# A nanobody against the helical face of ribosomal protein bS20

A helical surface that mixes leucines and alanines with polar and charged side chains poses a double problem: a binder must cover the hydrocarbon closely while leaving the polar groups with partners or access to water. The target here was small ribosomal subunit protein bS20 from an Acidobacteriota bacterium, and the binder was a nanobody. Every structure and effect was computed, with no laboratory measurement behind it.

Target sequence: MANIKSAAKKARRDVKARLRNRGSRSSLKTQLKSFDALILSGNRAEALKLLPAIFGLVDRAQKTGLIHKNAANRKKSRLSIKVKKLK

Starting nanobody: QVKLEESGGGLVQAGRSLRLSCAASEHLSNFFFMGWFRQAPGKERESVAVITVKGGFKSYADSVKGRFTISRDNAKKTLYLQMNSLKPEDTAVYYCAAVTKKQPSKLSWGQGTQVTVSS

A model of the two together, with the target as the first chain:
Amino acid sequence: MANIKSAAKKARRDVKARLRNRGSRSSLKTQLKSFDALILSGNRAEALKLLPAIFGLVDRAQKTGLIHKNAANRKKSRLSIKVKKLK
Amino acid sequence: QVKLEESGGGLVQAGRSLRLSCAASEHLSNFFFMGWFRQAPGKERESVAVITVKGGFKSYADSVKGRFTISRDNAKKTLYLQMNSLKPEDTAVYYCAAVTKKQPSKLSWGQGTQVTVSS
């Protein structure tokens, strides 16, 4: 029956997509942590130059389904607060 | 010590294109990200485009999306910015910037290249 084979093929494709998204999410998460460290190691003026770049990467990740909208908004908000606390 | 050297700036008419190059003194695999920034007279330096070296994730300023493309050539140790449909408001000094994996808290800058767009 074609439906059984189609369901199995779809299930394998869904597993592959889930694994690719997890790997991309992990790589992006690691690089965003490195961005956080870079931003927070500088003064406020340097950090402000970098904020739009990291926000763009977060927005890209949200639009491509790598992270949730709420997680993206929280990340940007928390980073803005940390930058305000710099000298 | 990382050196970054920009080239390809100049005077162009609005609607035309330029390609900026940034030659790095090290293999691009030694960086975790690179990018282009610009500073117009009397304004703060702003990010234009960035690329992560691993995974090739790119980000663009809203004002340049759809017109500018960041890319790199690992063999030539070069970062590029393709700037299409240039506007007078794109006039600025353009800077290459990068962060090495060895010094992840230090942003390295090039000397800058002038781009002037006349109407």
């Amino acid at each position: 029956m074609a439906n059984i084979k189609s369901a199995a093929k779809k299930a394998r494709r869904d597993v592959k997509a889930r694994l690719r998204n997890r790997g991309s999410r992990s790589s992006l998460k690691t690089q965003l942590k490195s961005f956080d460290a870079l931003i927070l190691s500088g003064n406020r003026a340097e950090a402000l130059k970098l904020l739009p770049a990291i926000f763009g990467l977060v927005d890209r990740a949200q639009k491509t389904g790598l992270i949730h909208k709420n997680a993206a908004n929280r990340k940007k908000s928390r980073l803005s607060i940390k930058v305000k606390k710099l000298k | 010590q990382v050196k970054l050297e920009e080239s390809g700036g100049g005077l162009v008419q609005a609607g035309r294109s330029l390609r900026l190059s940034c030659a790095a003194s090290e293999h691009l695999s030694n960086f975790f990200f690179m990018g282009w920034f610009r500073q117009a007279p009397g304004k703060e330096r702003e990010s234009v485009a960035v690329i992560t070296v691993k995974g090739g994730f790119k980000s663009y300023a809203d004002s340049v999306k759809g017109r500018f493309t960041i890319s790199r050539d690992n063999a030539k140790k070069t970062l590029y910015l393709q700037m299409n449909s240039l506007k007078p408001e794109d006039t600025a000094v353009y800077y290459c910037a990068a962060v090495t994996k060895k010094q992840p808290s230090k942003l390295s800058w090039g000397q800058g290249t002038q781009v002037t767009v006349s109407s």

Numbering runs sequentially along each chain, not by an antibody scheme. Initially, the binder's CDR1 lay against target S34 and F35, CDR2 reached from target L28 and Q31 across to L57 and R60, and CDR3 met target L38, S41 and L50. Each candidate was compared with the working design, the best one so far.

## F33V/T52S/S59L

The candidate F33V/T52S/S59L ranked far lower than the start. Binder F33 had rested on target F35, T52 on target Q31 and L57, and S59 on target G56 and L57. The new complex could not be modelled reliably, though shrinking two contacting side chains may have left gaps.

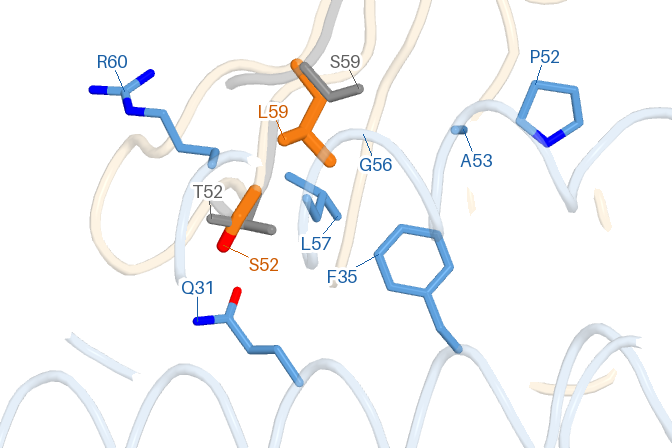
S59L and T52S are overlaid on the earlier pose near target Q31, G56 and L57, with old side chains gray, new ones orange and target residues blue. These views use one predicted model apiece and draw its polar contacts as dashes; only those that persist from model to model count as bonds in the text.

## F33V/V50R/T52S/P104G

With F33V/V50R/T52S/P104G, computed binding went down sharply, and no dependable pose emerged. Binder V50 had covered target A53 and L57, a nonpolar patch probably unsuited to arginine, while P104 had only grazed target L38. The two repeated swaps could also explain the loss.

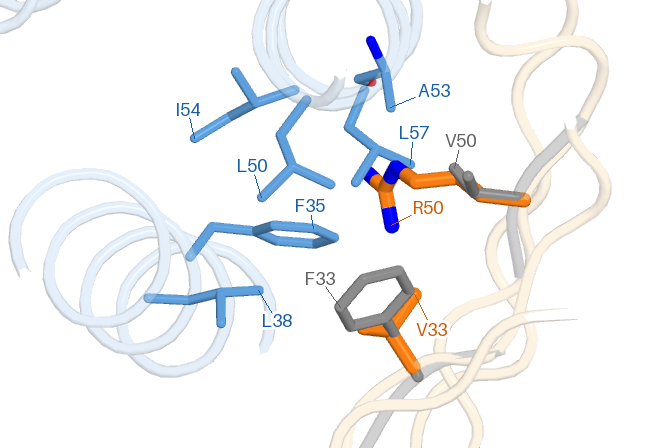
F33V and V50R are laid onto the earlier pose beside target F35, A53 and L57.

## T52I/F57V/K58G/K106R

The predicted effect of T52I/F57V/K58G/K106R was strongly negative. In CDR2, F57 had reached target L28 and L66, and the K58 backbone had hydrogen-bonded to target R60. Valine has less reach and glycine can loosen a backbone, but the new contacts were too uncertain to confirm either explanation.

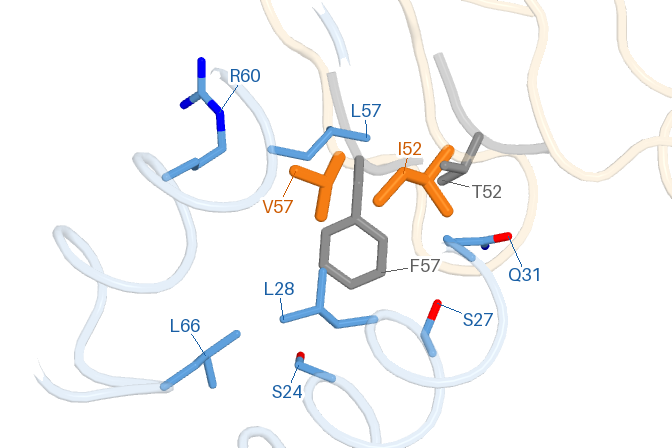
F57V and T52I appear with target L28, Q31, L57 and L66.

## F33M/F57T/L107Y

F33M/F57T/L107Y ranked far lower and could not be placed with confidence. It removed two contacting aromatic rings and put a bulkier residue where binder L107 had met target L50. Any of these swaps might have spoiled the fit.

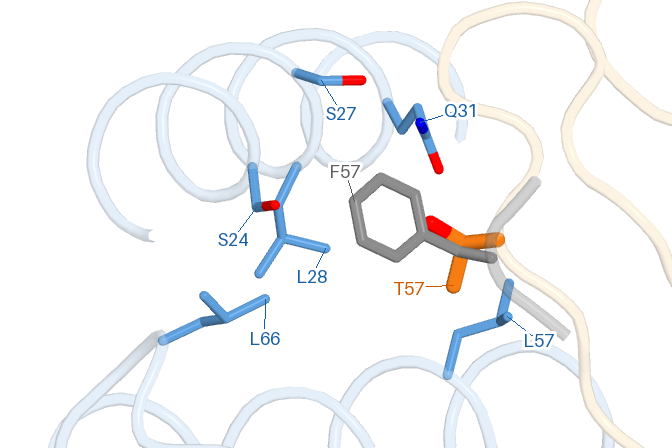
F57T is shown near target L28, L57 and L66.

## N30S/F32D/T52S/K54G

Computed binding went far down with N30S/F32D/T52S/K54G, leaving the pose unresolved. Binder N30 had lacked a steady partner, but F32 had leaned on target S34 and the K54 backbone had bonded to target Q31. Every candidate carrying T52S had now lost ground, although that swap was never tested alone.

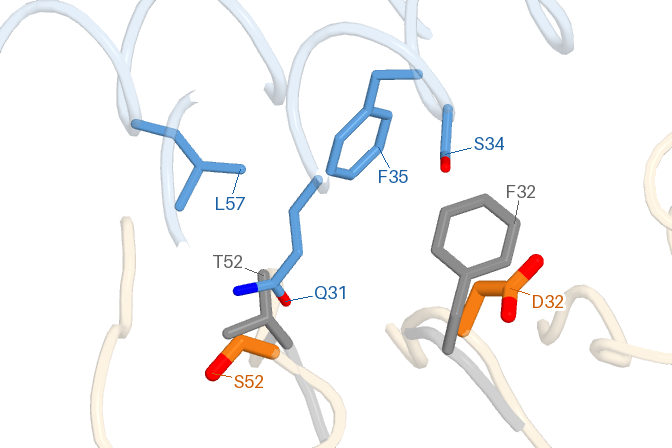
F32D and T52S are superimposed on the earlier pose by target Q31, S34 and L57.

## T52W/F57Y/K58I/S59N

The CDR2 swaps T52W/F57Y/K58I/S59N had a negative predicted effect. Tryptophan may have been too large for the threonine's place against target Q31 and L57, but no trustworthy pose was available to show this.

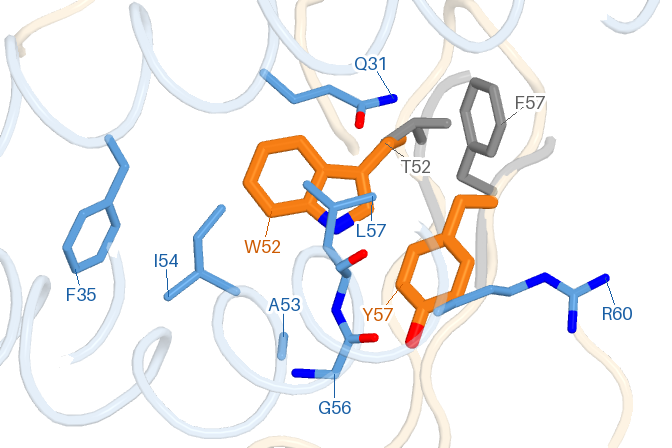
F57Y and T52W are drawn with target Q31, L57 and R60.

## K54S/F57D/S105Y

K54S/F57D/S105Y ranked lower, with an uncertain placement. Binder K54 and S105 had bonded to target Q31 and S41 through backbone atoms, which the replacements still possessed. A plausible cost was putting charged aspartate where the F57 ring had met two target leucines.

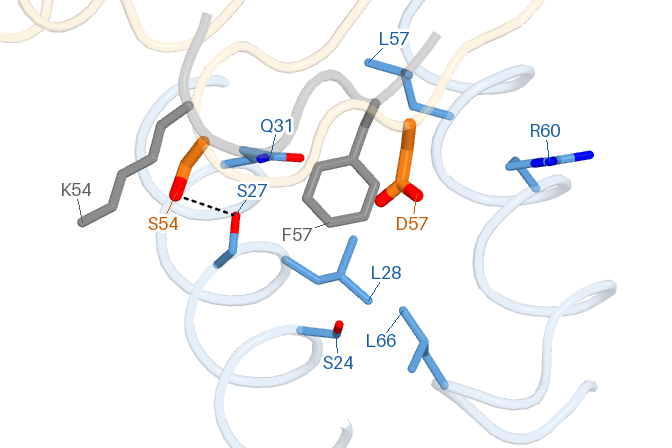
F57D and K54S are seen near target L28, Q31 and L66.

## K54G/K58I/K101P

For K54G/K58I/K101P, the predicted effect was strongly negative. The first two swaps altered residues whose backbones had bonded to target Q31 and R60, whereas binder K101 had made no lasting contact. Loop shape may have changed, but without a reliable pose the cause remained open.

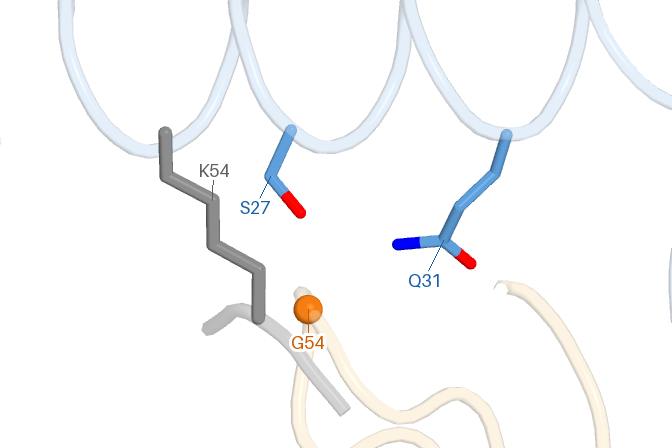
K54G is shown beside target S27 and Q31.

## F32N/G55D/S59F/L107M

F32N/G55D/S59F/L107M ranked far higher and replaced the start as the working design. Binder N32 stayed against target S34 and added a hydrogen bond that the phenyl ring could not offer. Binder D55 bonded to target Q31, where glycine had had no steady partner.

The new F59 ring lay on target P52 and A53, compact nonpolar residues suited to an aromatic face, whereas serine had touched G56 and L57. Binder M107 met target L38 and E46 in place of L50, with a backbone hydrogen bond to E46.

Unchanged residues shifted too. Binder F33 left target F35 for L50 and I54, and V50 gained target L50. Binder K54 lost its bond to target Q31, and F57 lost target L28. The gain probably reflected a resettling of the whole interface and could not be assigned to one swap.

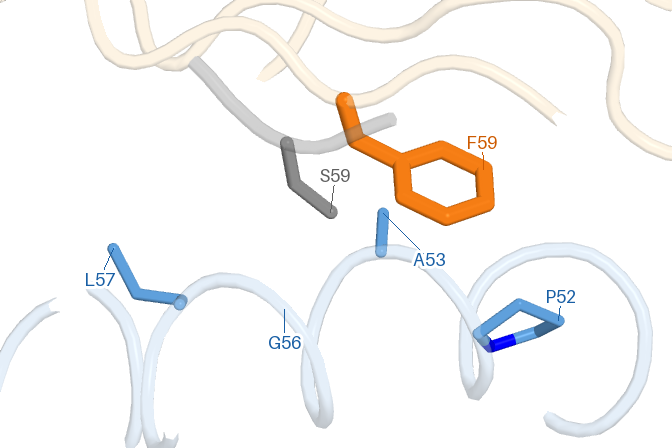
S59F is shown with target P52, A53, G56 and L57.

## F33E/K54E/F59M/P104L

Against the new working design, F33E/K54E/F59M/P104L sent computed binding steeply down. Binder F33 had sat against target Q31, L50 and I54, where burying a carboxylate would probably be costly. The ring over target P52 and A53 was also removed, and no credible pose remained.

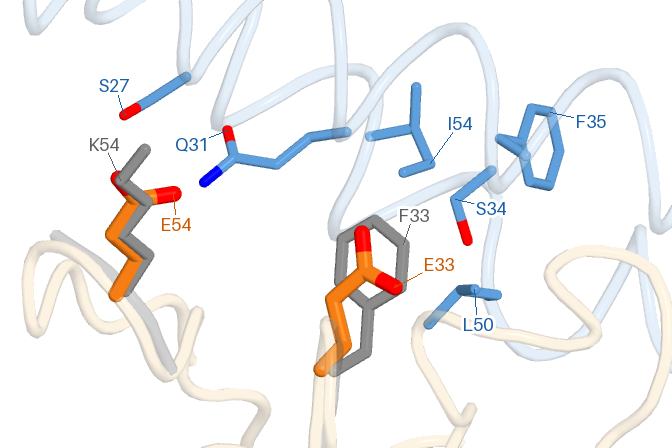
F33E and K54E are overlaid on the earlier pose near target S27, Q31, L50 and I54.

## V50L/P104K/K106P

V50L/P104K/K106P ranked far lower, and its contacts could not be established. Binder V50 had fitted against target L50 and A53, perhaps with no room for leucine. Removing P104 from beside target S34 and A37 while adding a proline nearby may also have reshaped CDR3.

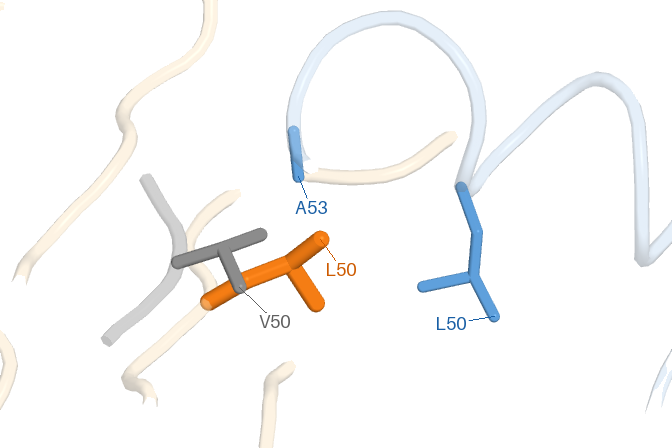
V50L appears beside target L50 and A53.

## T52G/D55E/F57I/M107D

A large negative predicted effect followed T52G/D55E/F57I/M107D. Binder T52 had touched target Q31 and L57, and F57 had covered target G56, L57 and R60; both became smaller. Aspartate at binder position 107 may also have repelled target E46, though the pose was too doubtful to tell.

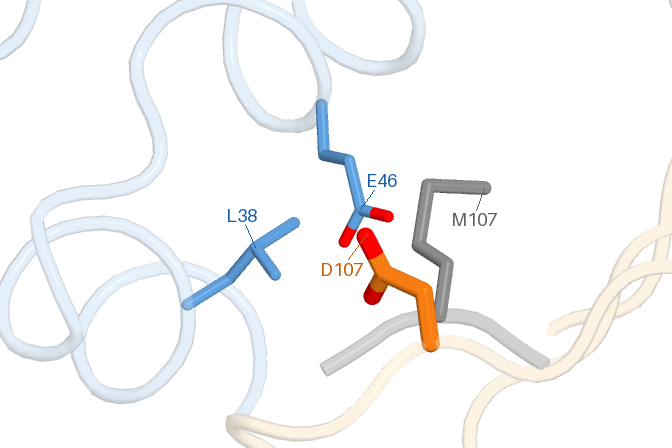
M107D is laid onto the earlier pose next to target L38 and E46.

## N32G/F33W/V50M/D55N

Computed binding went down heavily with N32G/F33W/V50M/D55N, and the binder had no clear placement. Glycine removed the amide side chain beside target S34. Enlarging both F33 and V50, which shared target L50 as a partner, may have crowded the nonpolar centre.

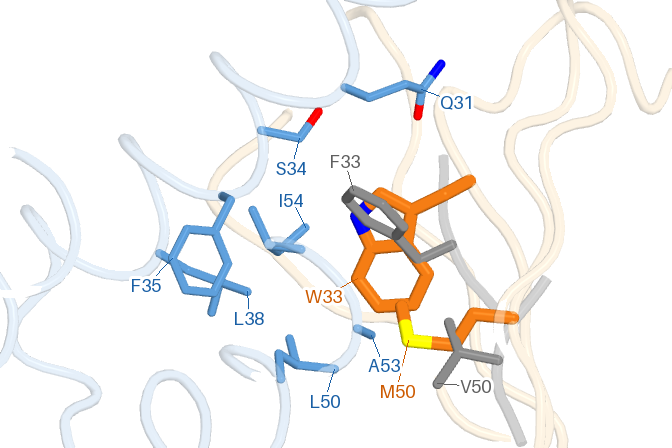
F33W and V50M are drawn among target L50, A53 and I54.

## T100Y/K101P/Q103Y

The CDR3 swaps T100Y/K101P/Q103Y had a positive predicted effect and were carried forward. None of the old residues had touched the target steadily. Now Y103 lay against target L40 and S41, while Y100 brushed target S34 and P101 brushed S34 and A37.

The Y103 ring plausibly extended the covered surface, and proline may have steadied the loop, but neither was tested alone. Elsewhere, binder S105 gained target A37 and L38, and F33 gained target L57. Binder P104 released target S34 and A37, and M107 released target L38.

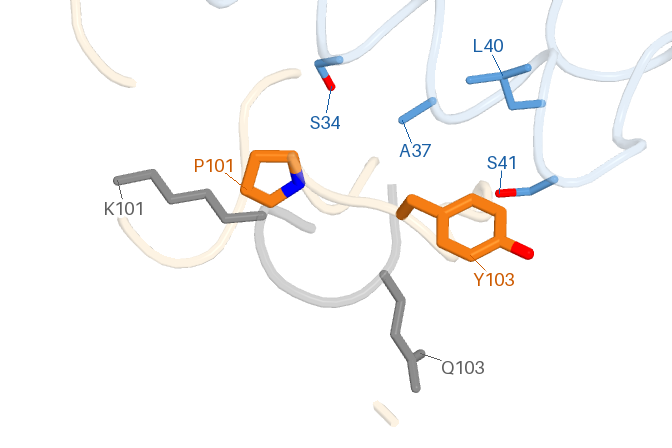
Q103Y and K101P are shown near target S34, A37, L40 and S41, with the old binder laid onto the new pose.

## D55Y/P101T/Y103F

D55Y/P101T/Y103F ranked far lower than the updated working design. Binder D55 had by then been hydrogen-bonded to target S27, and tyrosine kept the contact without the bond. Binder T101 only skimmed target S34, and F103 lost the hold on target L40 and S41. Binder S105 left target A37 and L38 as P104 regained A37. The missing hydroxyl, the missing proline or both may have unsettled CDR3.

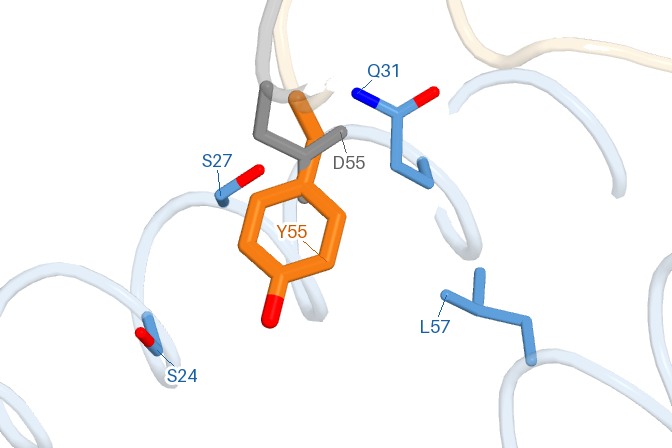
D55Y is shown with target S24, S27 and Q31.

## V50I/F59L/P104I/K106N

With V50I/F59L/P104I/K106N, computed binding went down markedly and the pose became unreliable. Binder P104 and K106 had made only glancing contacts, whereas V50 and F59 had together covered target L50, P52 and A53. Their replacements were still hydrophobic, suggesting that shape also mattered, either there or in CDR3.

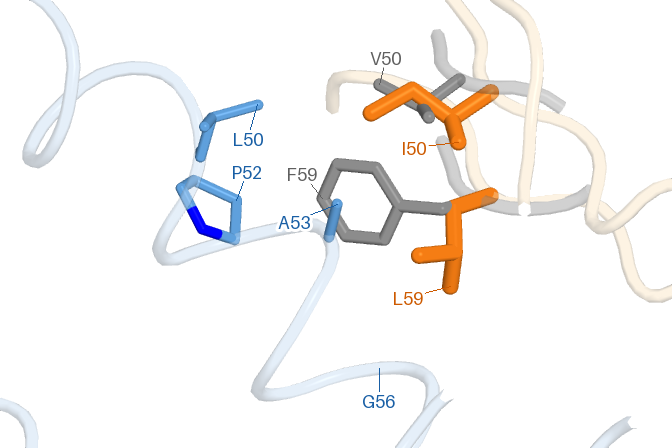
F59L and V50I appear with target L50, P52 and A53.

## What the predictions favor

The best design combined F32N/G55D/S59F/L107M with T100Y/K101P/Q103Y. It ranked far higher than the start, and its interface was predicted with confidence.

Final nanobody: QVKLEESGGGLVQAGRSLRLSCAASEHLSNFNFMGWFRQAPGKERESVAVITVKDGFKFYADSVKGRFTISRDNAKKTLYLQMNSLKPEDTAVYYCAAVYPKYPSKMSWGQGTQVTVSS

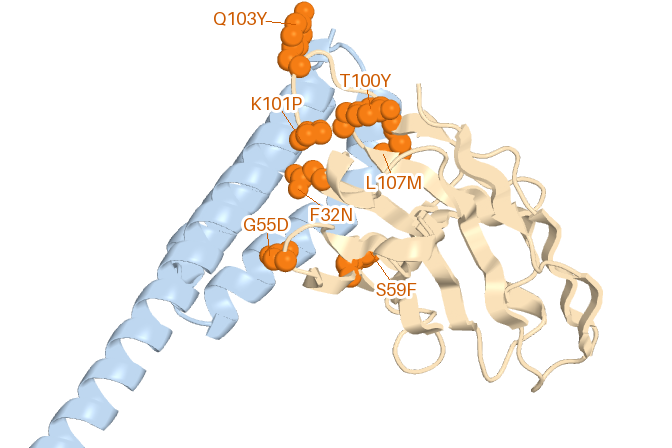
The final complex shows the target in pale blue and the binder in pale orange, with side chains that differ from the start as orange spheres.

Because swaps always came in groups, preferences at single positions are inferences. At the centre, the predictions favored phenylalanine at binder positions 33, 57 and 59, covering the target helix from L50 to R60, with compact V50 and T52 alongside.

At the rim they favored short hydrogen-bonding side chains: binder N32 for target S34 and D55 for target S27 or Q31. In CDR3, they favored Y103 against target L40 and S41, accompanied by Y100 and P101. Small S105 and flexible M107 added packing and backbone bonds, the former to target S41 and N43 and the latter to target E46. Framework F37, R45 and W109 rested against target K49, with W109 also bonding to target E46.

The changes to avoid, by these predictions, were adding charge to the nonpolar centre, placing an acid beside target E46, removing the central rings, and either shrinking or enlarging binder residues 33, 50 and 52.